Fitting a Helical Minibinder to a Ricin B Lectin Domain

A surface that mixes greasy and charged side chains poses a double problem: a binder must shield the nonpolar groups from water while leaving the polar ones with partners. The site considered here, on a ricin B lectin domain-containing protein from Candolleomyces, is such a surface, built from loops and short stretches of strand. The binder is a 67-residue miniprotein that meets it with two helices. All structures and effects described are the expectations of a predictive model, not measurements, and real binding may differ.

Target sequence: MALVVGKKIITNVQHFNRVADLEGSAVNAPIIGFKRHGQANQIFNFEPTENTQVKISIRVGNQDVYVASVDPSAGAPLRGVDGGVFSLYTVHQRPGEVFKISIESGGRDLFWTLENDAEKTRVTLQPENGGANQLWAPEAV

Starting binder sequence: NVLAIPEDELIPDDRAFASALRNFRRLQAILPDTAANRELLERKRGILREMLAEAERERREAERRAQ

Co-folded model of the target and the binder:
Amino acid sequence: MALVVGKKIITNVQHFNRVADLEGSAVNAPIIGFKRHGQANQIFNFEPTENTQVKISIRVGNQDVYVASVDPSAGAPLRGVDGGVFSLYTVHQRPGEVFKISIESGGRDLFWTLENDAEKTRVTLQPENGGANQLWAPEAV
Amino acid sequence: NVLAIPEDELIPDDRAFASALRNFRRLQAILPDTAANRELLERKRGILREMLAEAERERREAERRAQ
Repeated sequence: MALVVGKKIITNVQHFNRVADLEGSAVNAPIIGFKRHGQANQIFNFEPTENTQVKISIRVGNQDVYVASVDPSAGAPLRGVDGGVFSLYTVHQRPGEVFKISIESGGRDLFWTLENDAEKTRVTLQPENGGANQLWAPEAV
Repeated sequence: NVLAIPEDELIPDDRAFASALRNFRRLQAILPDTAANRELLERKRGILREMLAEAERERREAERRAQ
């Protein structure tokens, strides 16, 4: 039950044929669900900050991009952005070596969610739904 | 289906299948035992079968490229 810290491939628990993936390994691209291949654009670095919050980054060429949501709201996508911009996420550990990832917006928590397993479905922020599509399983890299 | 393939001989599709299988077991352990969830898990087993078939196809392709 270690905190989620460091480099991980993260698999959606409900849609376990999909991992979080920075589409095309491109700056400003959305985070999507994609088949696991383990390359750099599927390796998310959970960098601890104060309390339980983390910055989350992906290596793109010679730089790190950070997962951000510019205007977090229900249905909003997540993107890997440059320029030192980032969002702070709370990691909620759950029984079974899985976790949820949230950001606060407008006084409520929005969770990283994969709605279905269609290839390249965007990971979006959604209110808590109690479902396994908001649960992620880490694989240390 | 549990093959003792050396780590350095695994192709990406082998690793994807292994990851999916581990996470299917997590999903199975997490979900309450209801008729709806049993039906969901049966559909998810179908996904595993497709992934296994894809891994086998990729292995044949890799063997062909290696002569």

Each design is made from the best one so far, called the reference, and is compared with it. The starting binder is the first reference.

The first design changes A to V at position 20 and L to I at position 27, both in helix 1. In the reference, A20 rests against target F16, and L27 against target V13, Q14 and F16. These replacements likely make a much looser binder, and the model cannot place it reliably. Both new side chains branch at the beta carbon, which may crowd the target close to the helix backbone.

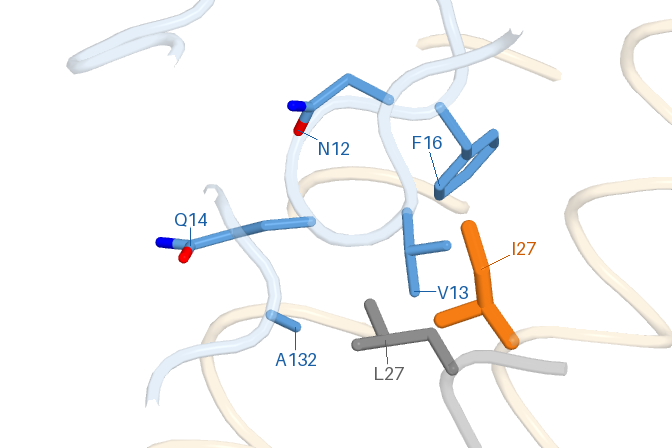
L to I at position 27 near target V13, Q14 and F16, with the old side chain gray, the new one orange and target residues blue. Dashes in these pictures mark polar contacts in a single prediction; the description keeps to bonds found in a majority of the models.

The next design changes I to V at position 5, a loop residue with no steady target contact, and A to D at position 16, which lies against target K35 and R36. When this pair is modeled, the complex is greatly destabilized and has no dependable arrangement. An aspartate might seem suited to basic neighbors, but it is costly to strip of water and favors helices less than alanine does.

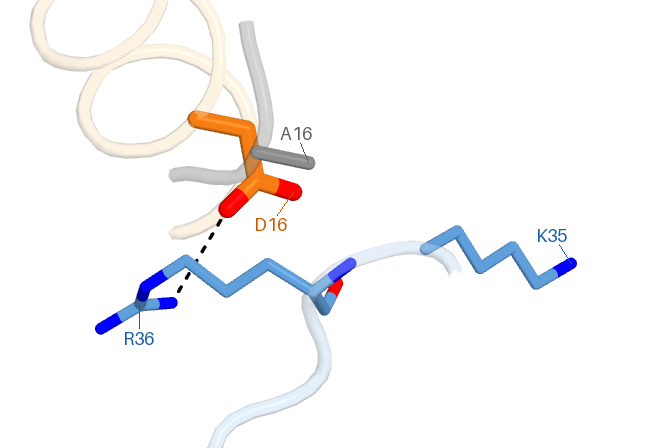
A to D at position 16, beside target K35 and R36.

Another design changes R to M at position 15, which grazes target R36, and L to F at position 27, which touches target V13, Q14 and F16. If these replacements were made, binding would probably be severely compromised. M15 settles against R36, while F27 keeps V13 and Q14 but trades F16 for target A132. Binder I47 reaches F16, and binder D13 loses its salt bridge to target K35. The rigid ring may fit less well than leucine and shift the helix.

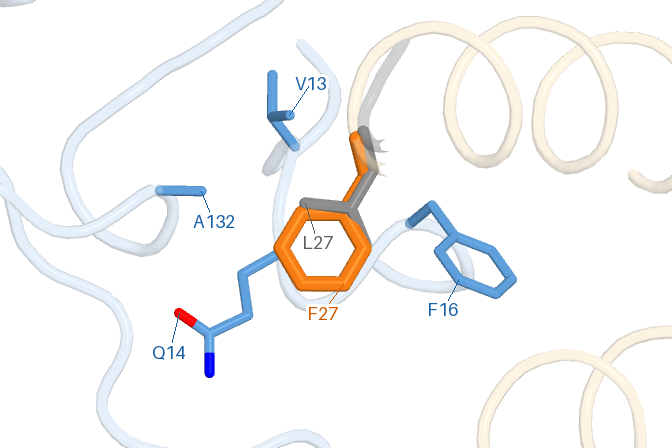
L to F at position 27, among target V13, Q14, F16 and A132.

A to V at position 20, over target F16, is next paired with R to Y at position 26. R26 forms a salt bridge with target E97 and leans on target A137. The expected effect on affinity is strongly detrimental, and no clear binding mode emerges. Tyrosine cannot supply the positive charge that E97 attracts, though the valine could also be responsible.

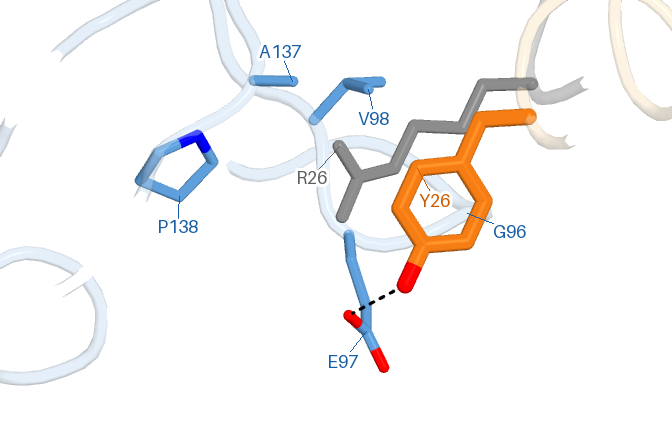
R to Y at position 26, near target E97, V98 and A137.

The following design combines R to M at position 22, the salt-bridge partner of target E139, with L to F at position 27, beside target V13, Q14 and F16. The probable result is a large loss in affinity, with the binder's placement left uncertain. Methionine resembles the stalk of arginine but lacks its charged tip, so a lost ion pair may compound a poor fit of the ring.

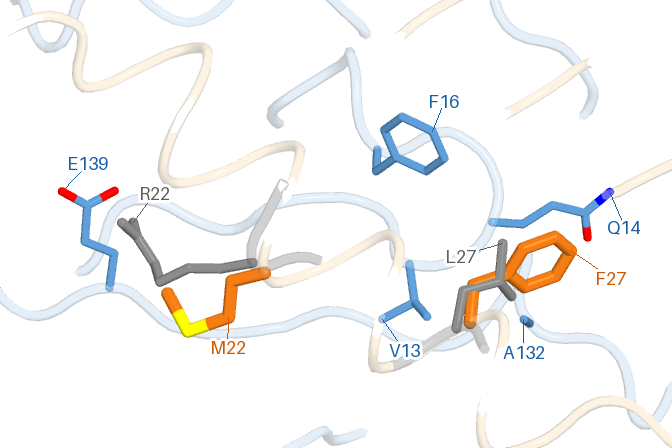
L to F at position 27 and R to M at position 22, with target V13, Q14, F16 and E139.

Two polar residues of helix 1 change next: D to Q at position 13, which pairs with target K35, and N to S at position 23, which touches target T11. The binder likely becomes much looser. Q13 finds no steady partner, and S23 touches target F16 instead of T11. Binder S19 gains a hydrogen bond to T11 and I47 meets F16, but binder A16 leaves K35 and L27 leaves F16. The new contacts apparently do not repay the loosened hold on K35.

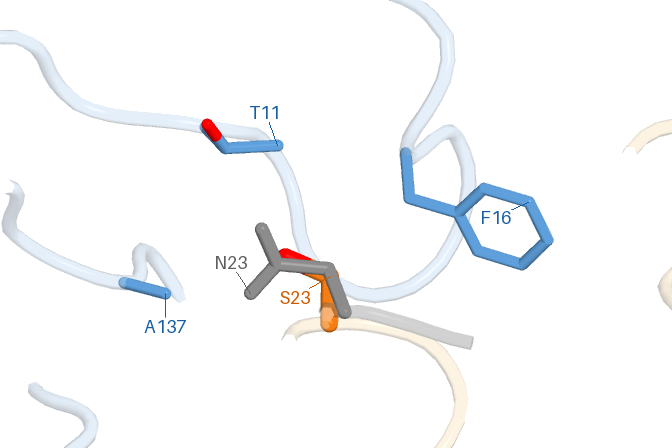
N to S at position 23, near target T11, F16 and A137.

R to N at position 22, opposite target E139, is then joined by L to W at position 48, a helix 2 residue lying against target F16. In the model, the complex is greatly destabilized and cannot be assembled with confidence. Asparagine is short and neutral, a poor stand-in for a salt bridge, and tryptophan may be too bulky for the space beside F16.

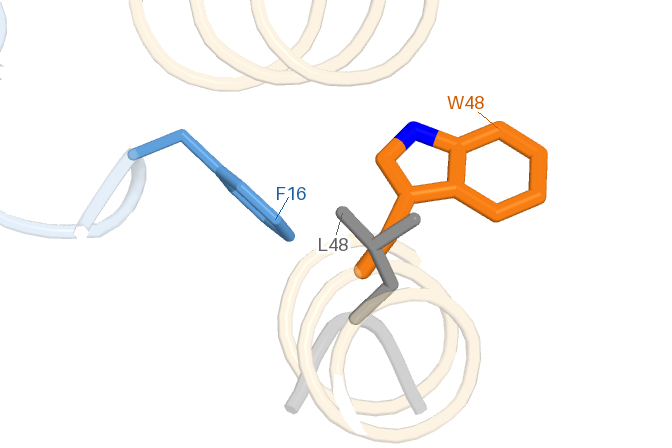
L to W at position 48, beside target F16.

The next design changes R to L at position 15, at the fringe of target R36, and K to R at position 44. K44, in helix 2, hydrogen bonds to target H15 and the backbone of target Q14, and lies along target F16. With these replacements, binding would probably be badly compromised, and no trustworthy structure results. Arginine preserves the charge, but its broad, flat tip may not fit where lysine's compact amine does.

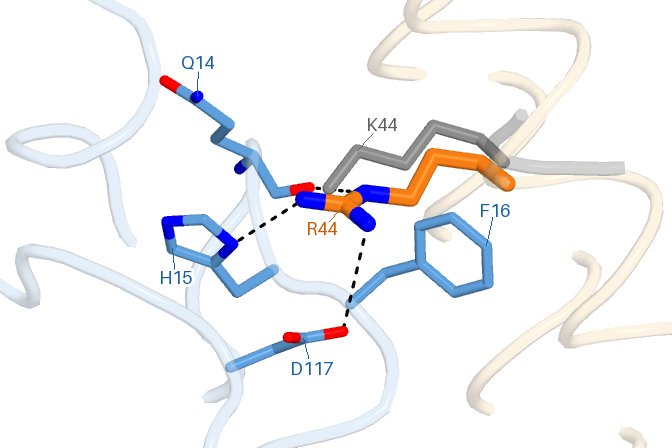
K to R at position 44, near target Q14, H15, F16 and D117.

A further design pairs A to V at position 20, against target F16, with E to L at position 54, which forms a salt bridge from helix 2 to target K35. The predicted effect on affinity is strongly detrimental, and the binder finds no definite seat. Valine at 20 has now failed with three different partners, which suggests crowding at F16, although it is never tested alone.

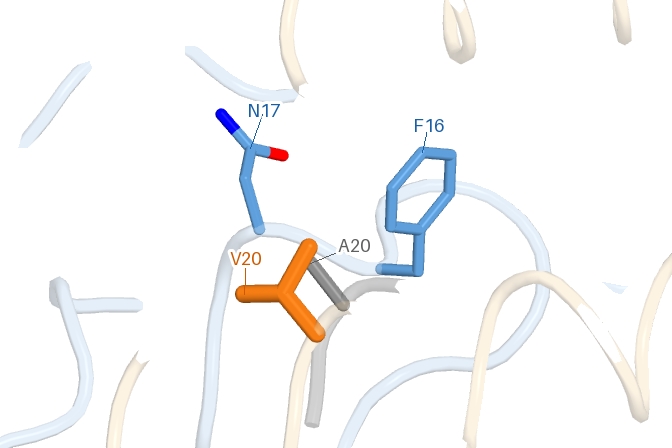
A to V at position 20, near target F16 and N17.

R to Q at position 22 and K to A at position 44 replace the partner of target E139 and the lysine that engages target Q14, H15 and F16. The likely verdict is a loss in affinity. The binder sits differently on the target, with Q22 making no steady contact and A44 touching only F16. The lost polar contacts may have helped to set its orientation.

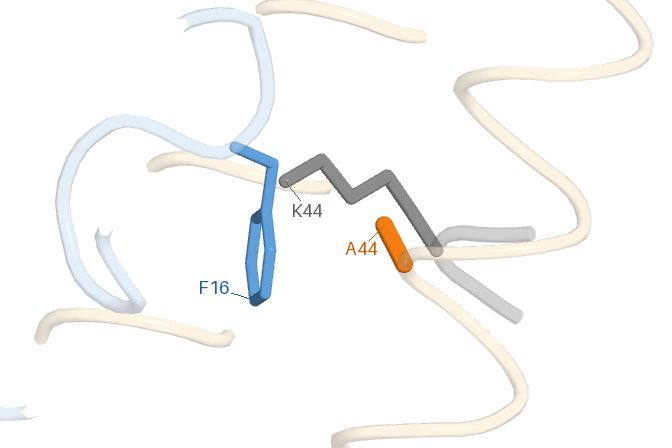
K to A at position 44 beside target F16, with the old binder laid onto the new pose.

The next design changes F to M at position 24, which contacts target F16, and R to E at position 26, which contacts target E97 and A137. This pair likely makes a far looser binder, one the model cannot position with assurance. Glutamate would put like charges together near E97, and methionine gives up the contact between two aromatic rings. Either could account for the loss.

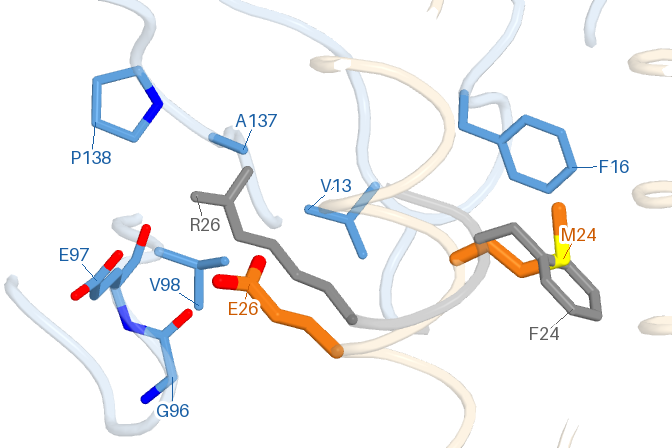
R to E at position 26 and F to M at position 24, laid onto the earlier design's pose, with target V13, F16, E97 and A137.

I to E at position 30, which touches target V98, is combined with E to L at position 54, the partner of target K35. When modeled, the complex is greatly destabilized and its geometry is unresolved. Each replacement plausibly mismatches its surroundings, one offering a charge to a nonpolar valine and the other a hydrocarbon to a charged lysine.

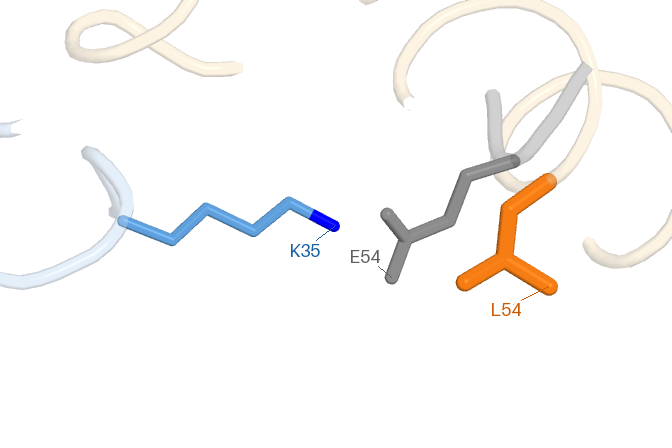
E to L at position 54, laid onto the earlier design's pose, beside target K35.

Another design changes R to L at position 15, which brushes target R36, along with E to L at position 54, opposite target K35. Binding would probably be severely compromised. L15 lies against R36, but L54 has no steady contact. Binder N23 gains target V13 and F16, and I47 gains F16, yet D13 and A16 let go of K35 and R22 parts from target E139. Added nonpolar contact seems a poor exchange for these ion pairs.

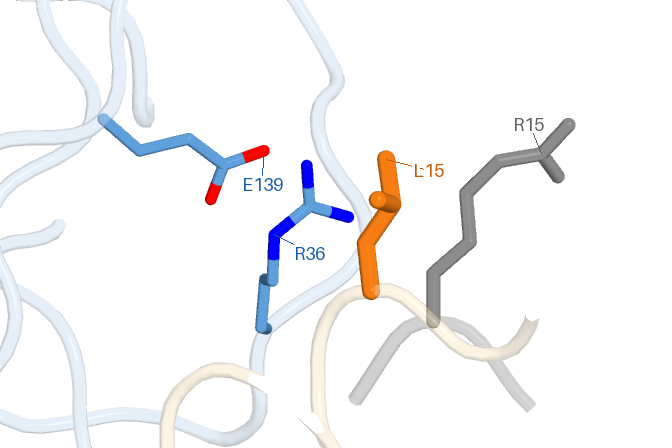
R to L at position 15, near target R36 and E139.

The following design changes D to A at position 13, which pairs with target K35, and A to D at position 16, which touches K35 and target R36. The expected effect on affinity is strongly detrimental, with no reliable bound structure. The acid has moved about one helical turn with net charge unchanged, so where a polar group sits appears to matter more than the total charge.

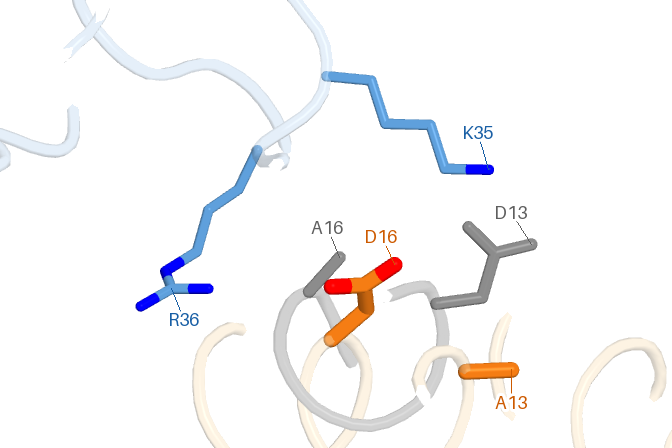
A to D at position 16 and D to A at position 13, with target K35 and R36.

Next come D to N at position 13, the salt-bridge partner of target K35, and N to T at position 23, which touches target T11. The probable result is a gain in affinity, and this design becomes the reference. N13 holds K35 through a hydrogen bond, while T23 contacts T11 and target V13 and F16. Binder S19 hydrogen bonds to T11, R26 adds a hydrogen bond to the backbone of target E97, and I47 meets F16.

The earlier design with Q13 and S23 offers a useful comparison. Asparagine keeps the reach of aspartate, whereas glutamine is longer, and threonine carries a methyl group that serine lacks. Both differences could help, and their contributions cannot be separated.

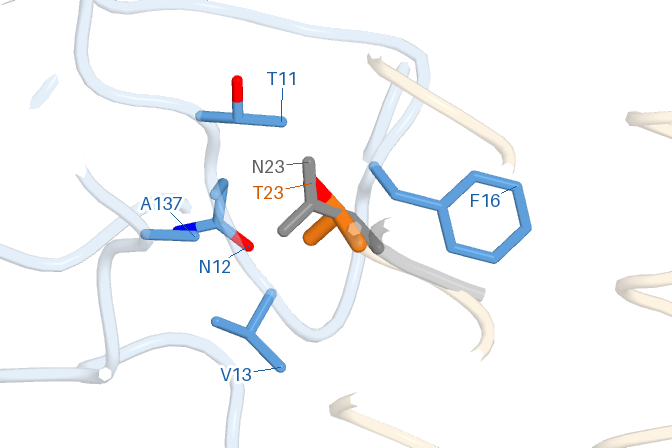
N to T at position 23, among target T11, V13 and F16.

With N13 and T23 retained, the next design changes I to L at position 11, a loop residue without steady target contact, and A to G at position 20, which rests on target F16. These replacements likely make a tighter binder, and it becomes the reference. L11 also has no steady contact, and G20 only skims F16, but binder K44 now lies against target Q14 and M51 reaches F16. Removing a methyl group may let the helices settle closer around the ring, consistent with the failures containing valine. A contribution from L11 cannot be excluded.

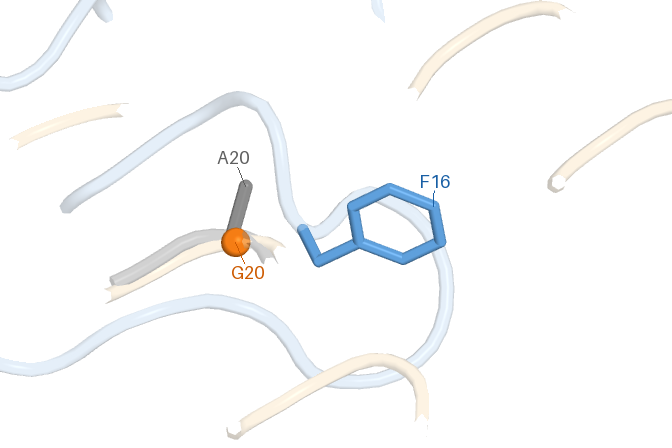
A to G at position 20, beside target F16.

From this reference, a design changes S to T at position 19, which hydrogen bonds to target T11, and K to H at position 44, which hydrogen bonds to the backbone of target Q14 and lies against Q14 and target F16. When the pair is modeled, the complex is greatly destabilized and has no convincing arrangement. Histidine lacks lysine's reach and dependable charge, and threonine's extra methyl group may disturb the bond to T11. Neither replacement is kept.

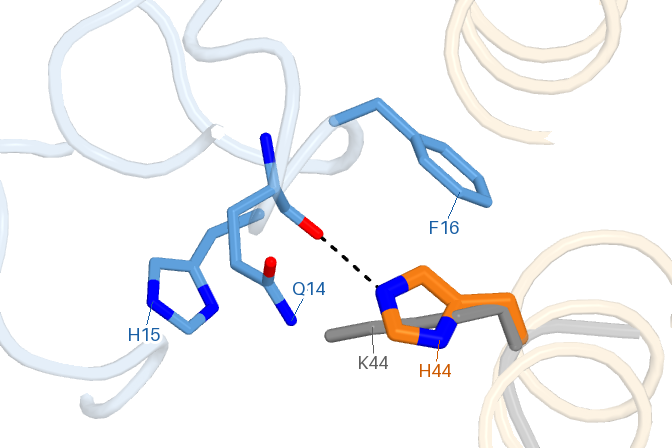
K to H at position 44, near target Q14, H15 and F16.

The best design overall therefore carries L11, N13, G20 and T23. It is predicted to bind better than the starting binder, and its interface is modeled with confidence.

Final binder sequence: NVLAIPEDELLPNDRAFASGLRTFRRLQAILPDTAANRELLERKRGILREMLAEAERERREAERRAQ

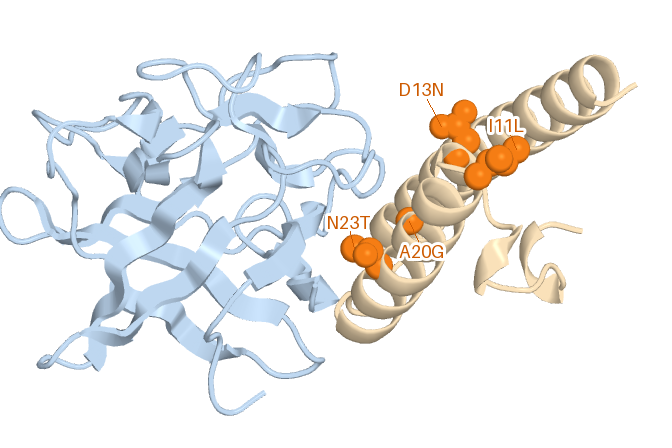
The final complex, with the target pale blue, the binder pale orange and side chains that differ from the start as orange spheres.

The predictions favor a binder that surrounds target F16 with closely fitted side chains: T23, F24 and L27 from helix 1, and the stalk of K44 with I47, L48 and M51 from helix 2. T23 and L27 also cover target V13, and I30 extends the nonpolar contact to target V98 and L135. Position 20 appears to need as little side chain as possible.

Around this center, the predictions favor polar groups of the proper length: arginines at 22 and 26 for target E139 and E97, lysine at 44 for the backbone of target Q14, serine at 19 for target T11, and asparagine at 13 for target K35. They disfavor designs with added bulk at 20, 27 or 48, an acid at 16, 26 or 30, leucine at 54, or the loss of those arginines or that lysine. Since every replacement was made as one of a pair, these preferences for individual positions remain inferences.